The binder covers a mostly helical surface of ribonuclease VapC from Opitutae. Phenylalanine, leucine and methionine side chains form a hydrophobic patch there, bordered by acidic and other polar residues.

Target sequence: MKFLVIDASTALGFLMQDEQAPHALKAMSAMEDGTPVLVPAHWWVEVANGLIMAERRKRATQADITEALHLVQALPVTTDDETGRRSGSDTAALARQYGLTIYDAAYLELAMRRGATLATDDRTLRQAATAAGVPLLSTT

The starting binder is a 70-residue minibinder: MERGYDAGRDDEDLEAILRYMERSTERFLEAVRENRGDPEAIERALRLFSFQMRLAETLLIVYARRRAAQ

The binder meets the target with two helices. The first lies along target His70, Leu71 and Ala74 and offers arginines to target Asp64 and Glu67. The second covers target Phe14, Leu25 and Met28 and reaches target Glu32 and Pro76.

Nothing here is measured in a lab: structures and outcomes alike are a model's predictions. Every replacement is in the binder, and each candidate is compared with the parent sequence, the best design up to that point.

## Candidate 1

The model says Ile17Glu with Ile61Leu greatly weakens the interface. Binder Ile17, in the first helix, grazes target Leu71 and Ala74, while binder Ile61, in the second, grazes target Glu32. The candidate has no reliable placement on the target. A charge beside hydrophobic residues may be costly, but the two replacements cannot be separated.

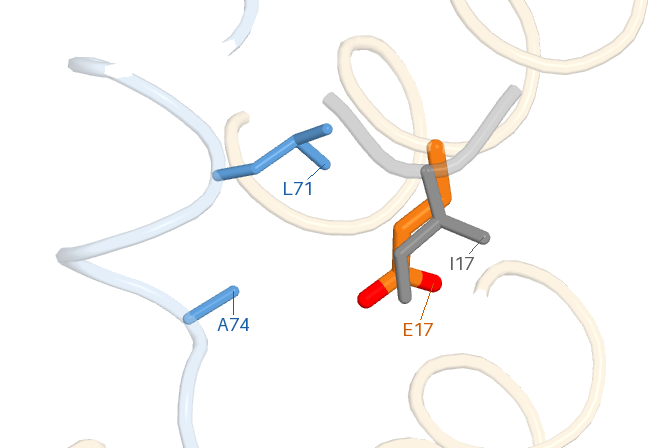
Ile17Glu near target Leu71 and Ala74, with the old side chain gray, the new one orange and target residues blue. Only one of the repeated predictions is pictured each time, with dashes for its possible hydrogen bonds; the discussion ignores those that don't recur across predictions.

## Candidate 2

Leu48Pro, Leu55Phe and Val62Ile, all in the second helix, may leave predicted binding about as potent as before. Binder Phe55 keeps the leucine's contacts with target Phe14 and Met28 and adds Leu15, Leu71 and Leu75. However, binder Pro48 gives up target Gln17, and the binder loses packing against target Met31. Gains and losses may cancel, and the parent sequence stays.

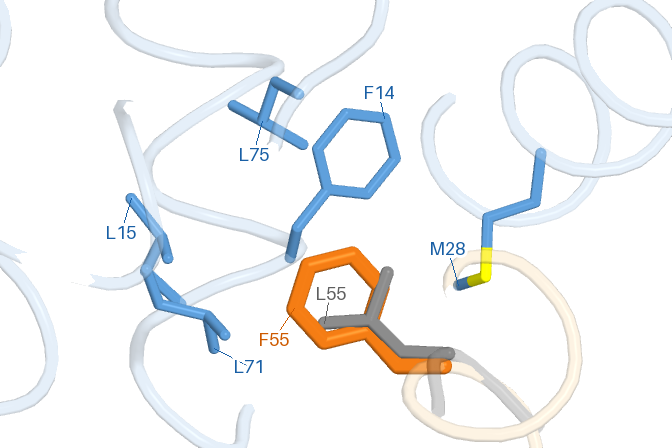
Leu55Phe among target Phe14, Leu15, Met28, Leu71 and Leu75.

## Candidate 3

The variant with Ser24Arg, Phe49Tyr and Arg54Phe shows a gain in predicted affinity. Binder Ser24 has no stable contact, whereas Arg24 reaches from the first helix to form salt bridges with target Asp64 and Glu67. On the second helix, Arg54 only brushes target Leu25 and Met28, while Phe54 rests against both and against Ser29. Binder position 49 makes no lasting contact either way. Positive charge by acids and a ring on hydrophobic surface are both plausible contributors. All three replacements enter the parent sequence.

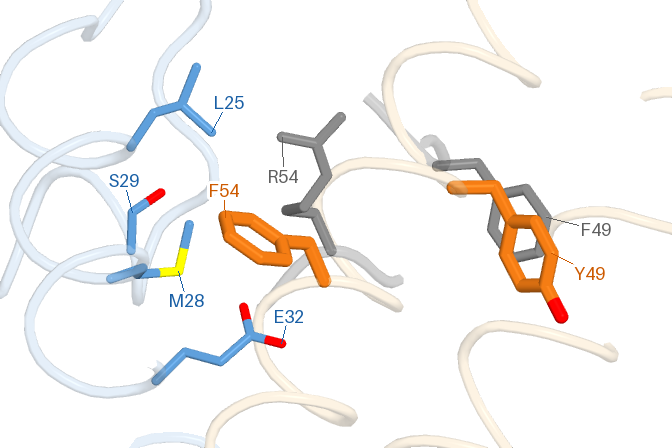
Arg54Phe and Phe49Tyr, with target Leu25, Met28, Ser29 and Glu32.

## Candidate 4

If the binder undergoes Ile17Tyr and Arg19Phe, its complex is expected to form less readily. Both first-helix positions go from marginal to closer contact: Tyr17 lies against target Leu71 and Ala74 and hydrogen-bonds to the latter's backbone, and Phe19 meets target Glu67. Yet binder Arg23 loses its salt bridge to that glutamate. The added packing may be poor compensation for the charge pair.

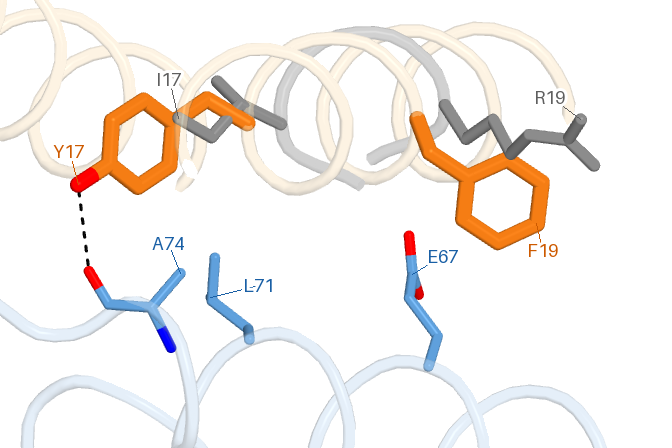
Ile17Tyr and Arg19Phe beside target Glu67, Leu71 and Ala74.

## Candidate 5

If Asp13Leu, Phe54Arg and Val62Met go ahead, the parent sequence is predicted to remain by far the better binder. In the parent, Asp13 touches target Ala74, Phe54 covers target Leu25, Met28 and Ser29, and Val62 sits against target Pro76. The model cannot dock the candidate with confidence. Losing the ring at 54 is a reasonable suspect, though either companion could contribute.

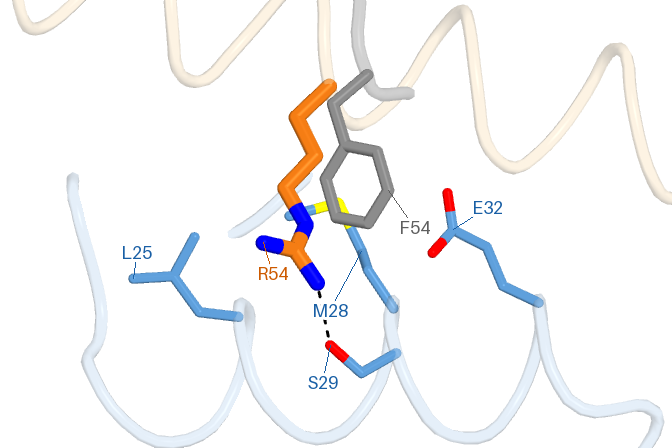
Phe54Arg with target Leu25, Met28, Ser29 and Glu32.

## Candidate 6

In predicted binding, Arg27Gln with Phe51Tyr and Leu55Val is a large step backward. Neutral Gln27 cannot keep the first helix's salt bridge from that position to target Asp64. On the second helix, Tyr51 hydrogen-bonds to the backbone of target Gly13 but loses target Met28, and the shorter Val55 no longer reaches target Phe14. Charge pairing and hydrophobic coverage thus shrink together.

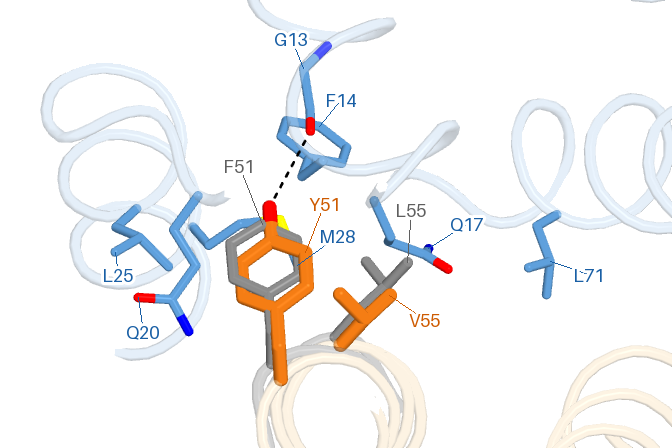
Phe51Tyr and Leu55Val near target Gly13, Phe14, Gln17, Leu25 and Met28.

## Candidate 7

According to the model, Arg23Tyr, Thr58Phe and Arg65His together weaken the interface severely. In the parent, Arg23 pairs with target Asp64 and Glu67, Thr58 contacts target Met31 and Glu32, and Arg65 hydrogen-bonds to the backbone of that glutamate. No dependable complex emerges for the candidate. Removing the long, charged arginines could explain this, as could crowding at 58.

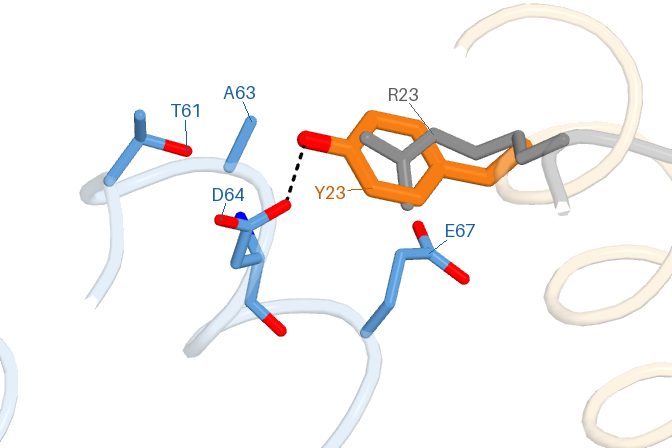
Arg23Tyr near target Thr61, Ala63, Asp64 and Glu67.

## Candidate 8

Met1Glu with Leu55Val is predicted to make the binder far less potent. Binder Met1 lies in the terminal loop without stable target contact, whereas Leu55 sits against target Phe14 and Met28. The candidate's position is too uncertain to read contacts from. Suspicion falls mainly on Val55, which is shorter than leucine and, being branched near the backbone, less suited to a helix.

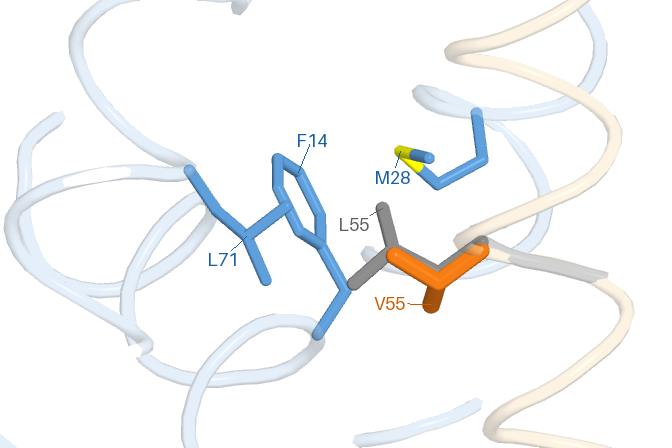
Leu55Val with target Phe14, Met28 and Leu71.

## Candidate 9

Combining Arg3Gln, Ile17Trp and Phe54Tyr gives a large loss in computed affinity. Binder position 3 loses a faint contact with target Gln73, while Trp17 settles against target Leu71 and Ala74. Binder Tyr54 keeps target Leu25 and Met28 but trades Ser29 for a hydrogen bond to Glu32. Elsewhere, binder Arg24 loses its salt bridge to target Asp64. The bulkier residues may shift the fit, although these changes do not clearly explain so large a drop.

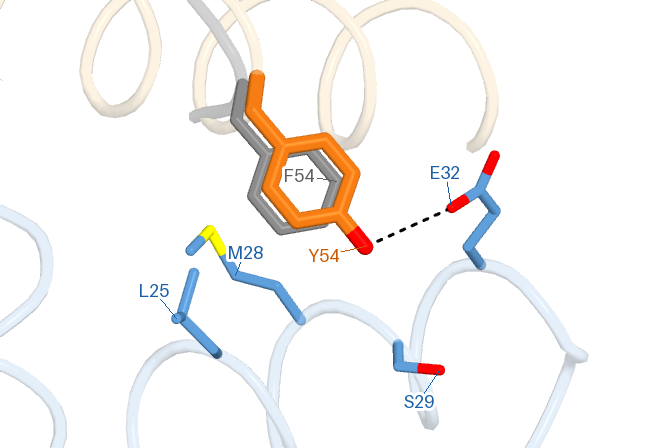
Phe54Tyr beside target Leu25, Met28, Ser29 and Glu32.

## Candidate 10

With Ala16Gln and Arg23Lys in the first helix, the complex is predicted to form much less readily. Binder Gln16 presses against target His70, which alanine only skims. Lys23 touches target Glu67, but the arginine's salt bridges to target Asp64 and Glu67 are gone. Positive charge alone may be insufficient here: arginine's broad guanidinium group can span neighbouring acids more easily than lysine's amine.

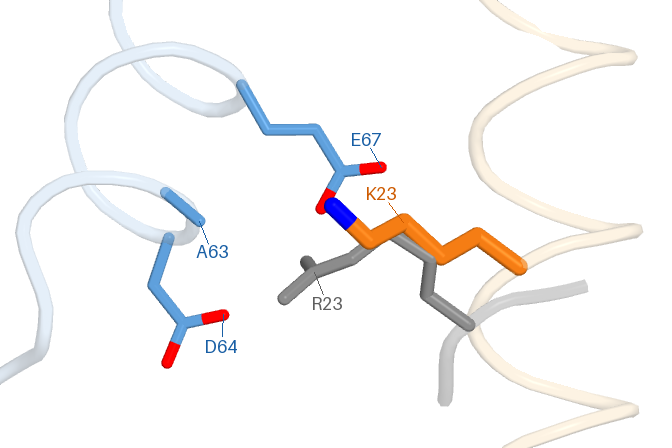
Arg23Lys near target Ala63, Asp64 and Glu67.

## Candidate 11

Should Ile17Leu, Leu59Phe and Arg65His go ahead, the parent sequence is expected to bind far better than the candidate. In the parent, Ile17 skims target Leu71, Leu59 contacts target Leu75, and Arg65 bonds to the backbone of target Glu32. The model finds no convincing arrangement afterward. A ring may crowd position 59 and histidine may fall short at 65, but neither is tested alone.

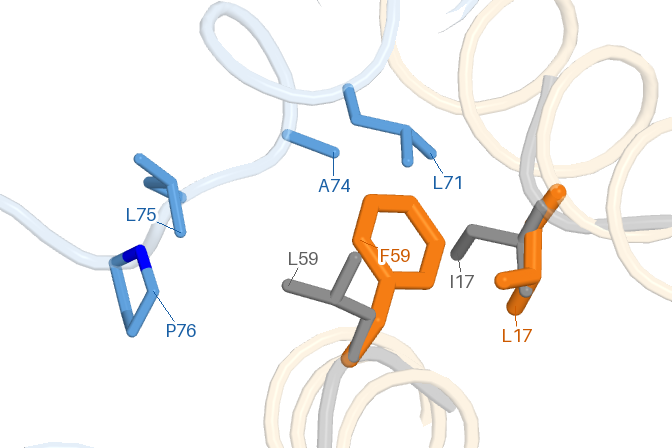
Leu59Phe and Ile17Leu, laid onto the earlier design's pose, with target Leu71, Ala74, Leu75 and Pro76.

## Candidate 12

For modelled binding, Arg3Glu with Ala16Thr and Ile61Asn is a step back from the parent sequence. Binder position 3 loses its slight touch on target Gln73. Thr16 sits more closely against target His70 and Leu71, and binder Asn61 and Thr58 both gain hydrogen bonds to target Glu32. The contacts do not explain the decline. One possibility is that threonine and asparagine support helices less well than the residues they replace.

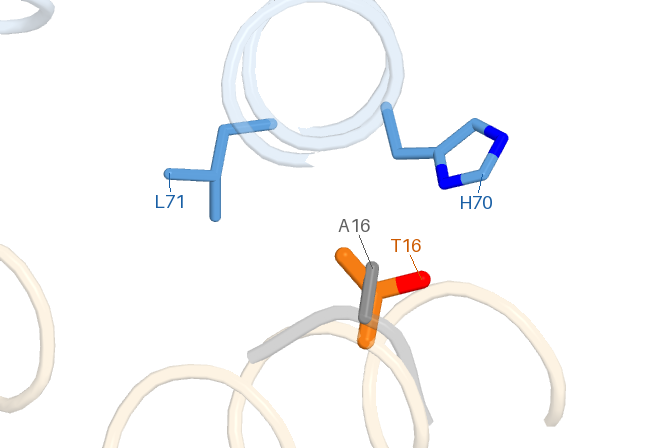
Ala16Thr beside target His70 and Leu71.

## Candidate 13

The model finds that Arg9Leu, Leu55Thr and Leu59Ile sharply weaken the interface. Binder Arg9, in the first helix, hydrogen-bonds to the backbone of target Gln73, which a leucine side chain cannot do. The parent's Leu55 covers target Phe14 and Met28, and its Leu59 meets target Leu75. The candidate has no trustworthy placement. Like valine, threonine at 55 is probably too short for this patch, and it is polar too.

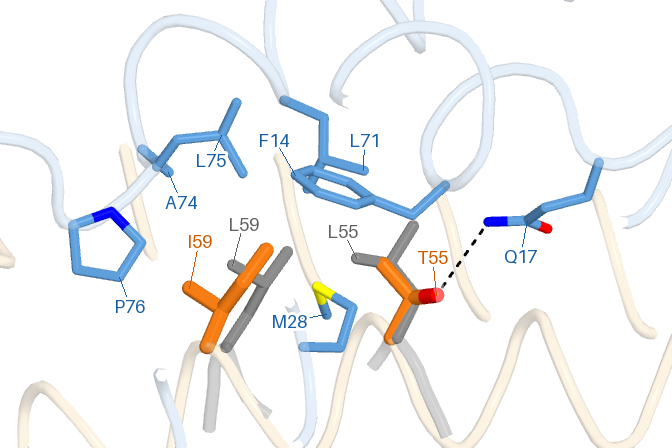
Leu59Ile and Leu55Thr near target Phe14, Met28, Leu71 and Leu75.

## Candidate 14

Arg24Gln, Phe54Arg and Leu60Ile together may lower the binder's predicted potency. Binder Gln24 loses the salt bridges to target Asp64 and Glu67. Arg54 gains a salt bridge to target Glu32 and a hydrogen bond to Ser29, but leaves Leu25 uncovered. Binder position 60 stays out of steady contact. Reverting 54 and removing the charge at 24 supports the value of the earlier gains, without showing which matters more.

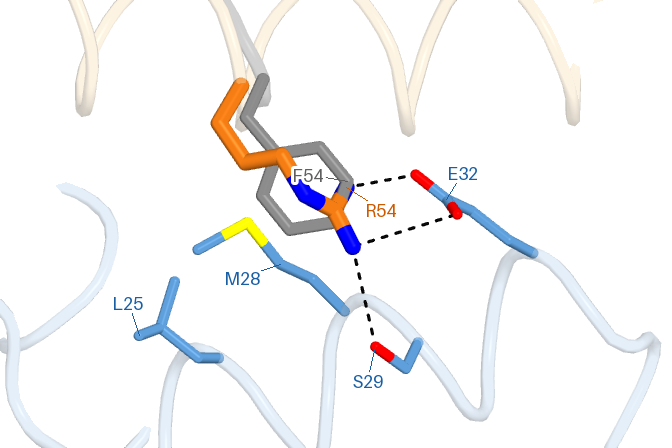
Phe54Arg near target Leu25, Met28, Ser29 and Glu32.

## Candidate 15

The variant carrying Met1Thr, Arg9His and Val62Tyr shows a steep loss in predicted affinity. Binder position 1 has no lasting contact before or after. His9 loses the arginine's hydrogen bond to the backbone of target Gln73, and Tyr62 contacts target Pro76 as valine does. The missing bond or the extra bulk may matter, but the contacts leave the size of the loss unexplained.

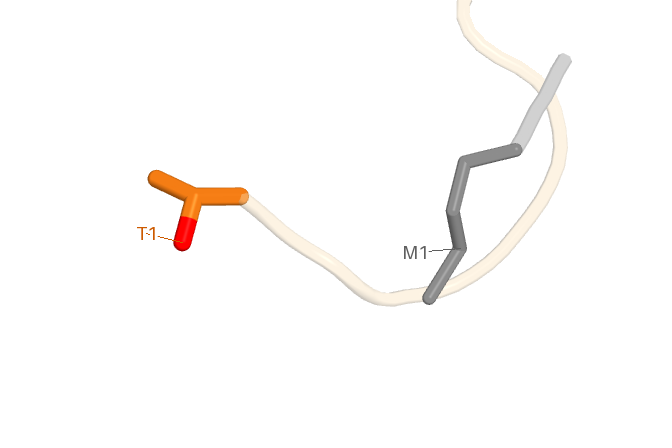
Met1Thr, with the old binder laid onto the new pose and no target residue close enough to draw.

## Candidate 16

If the binder takes Arg23Val and Phe51Tyr, the modelled complex forms less readily. Binder Tyr51 retains the phenylalanine's contacts with target Phe14, Gln17, Leu25 and Met28 and adds a hydrogen bond to the backbone of Gly13. Val23, short and uncharged, loses hold of target Asp64 and Glu67. Those salt bridges are the likelier cause, and the new hydrogen bond evidently does not make up the difference.

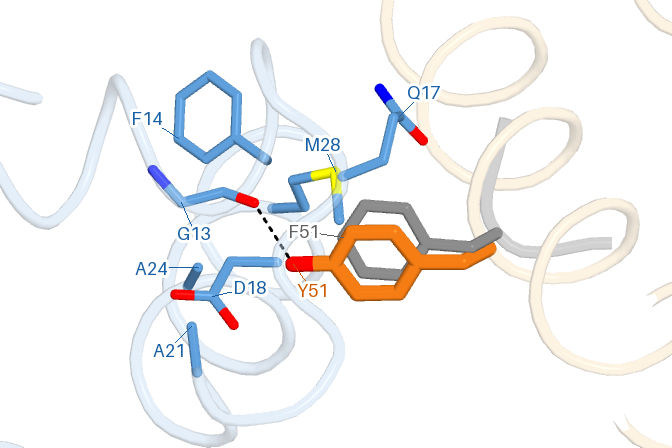
Phe51Tyr near target Gly13, Phe14, Gln17 and Met28.

## Candidate 17

If Glu12Arg and Tyr20Phe go ahead, the parent sequence is predicted to be outperformed. Both lie in the first helix, where position 12 has no stable target contact. Phe20 keeps the tyrosine's contacts with target Glu67 and Leu71, and rests against Gln17 instead of hydrogen-bonding to it. The backbone of binder Leu48 also gains a hydrogen bond to target Glu19. The hydroxyl seems dispensable, and Arg12 may suit the acidic target at a distance. Both replacements are carried forward.

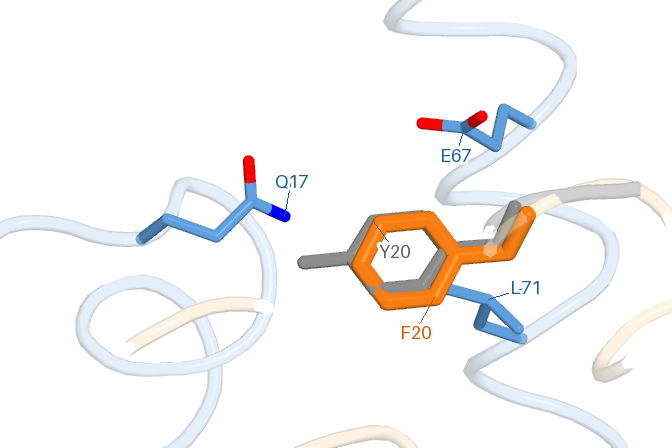
Tyr20Phe with target Gln17, Glu67 and Leu71.

## Candidate 18

In predicted binding, Glu57Arg with Thr58Val and Val62Ala improves on the parent sequence. On the second helix, Glu57 lies close to the like-charged target Glu32, and Arg57 turns that repulsion into a salt bridge. Val58 keeps target Met28 and exchanges Glu32 for Met31, a better chemical match for a nonpolar side chain. Ala62 still reaches target Pro76. Binder Phe20 and Arg24 lose contacts with target Gln17. The charge reversal is an appealing explanation, though it is not isolated, and all three replacements join the parent sequence.

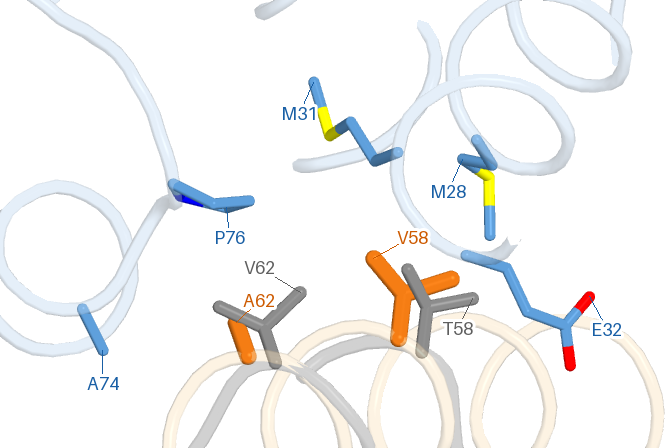
Thr58Val and Val62Ala near target Met28, Met31, Glu32, Ala74 and Pro76.

## Candidate 19

The model says Gly4Pro, Ile17Val and Gln52Asn leave the interface about as strong as it is. Binder position 4, in the terminal loop, makes no steady contact, and Val17 grazes target Leu71 just as isoleucine does. The shorter Asn52 draws back from target Gln17, while binder Arg57 sits closer to target Glu32. These small shifts appear tolerable, and the parent sequence is retained.

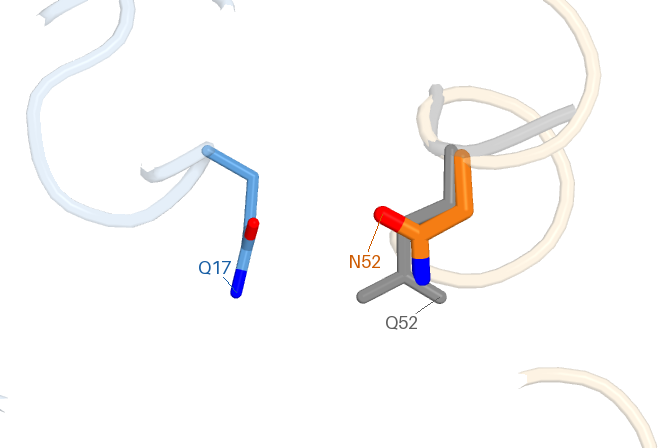
Gln52Asn beside target Gln17.

## The final design

Candidate 18 is the best overall, with a confidently modelled interface and far better predicted binding than the starting binder. It carries Glu12Arg, Tyr20Phe, Ser24Arg, Phe49Tyr, Arg54Phe, Glu57Arg, Thr58Val and Val62Ala.

Final sequence: MERGYDAGRDDRDLEAILRFMERRTERFLEAVRENRGDPEAIERALRLYSFQMFLARVLLIAYARRRAAQ

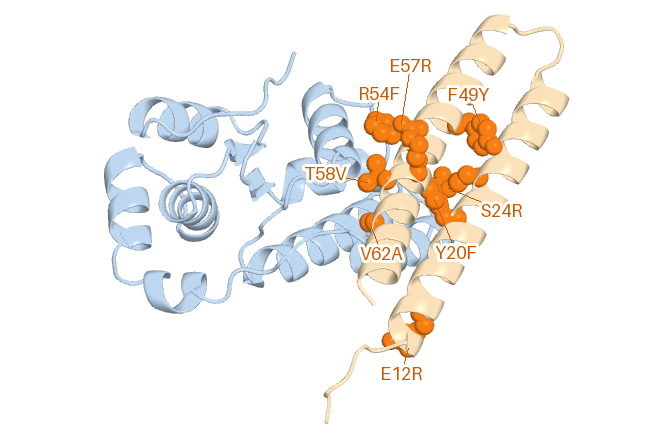
The whole final complex, with the target pale blue, the binder pale orange and side chains that differ from the start as orange spheres.

## What this target wants

Because every candidate combines replacements, preferences at single positions are inferences. The predictions favor a hydrophobic centre: binder Phe51, Phe54, Leu55 and Val58 over target Phe14, Leu25, Met28 and Met31, with binder Phe20 and Leu59 at target Leu71. A small side chain at binder position 62 is enough for target Pro76.

Around that centre, they favor arginine. Binder positions 23, 24 and 27 face the acidic site formed by target Asp64 and Glu67, and position 57 pairs with target Glu32. Binder Arg9 reaches the backbone of target Gln73, and Arg65 that of target Met31 and Glu32.

The predictions argue against replacing these arginines, even with lysine at 23, and against an acid facing target Glu32. They also disfavor short side chains at binder position 55, arginine at 54, tyrosine at 51 or 54, and large rings at 17, 58, 59 or 62. Extra contacts alone do not ensure better predicted binding, especially when they come at the expense of existing salt bridges or hydrophobic cover.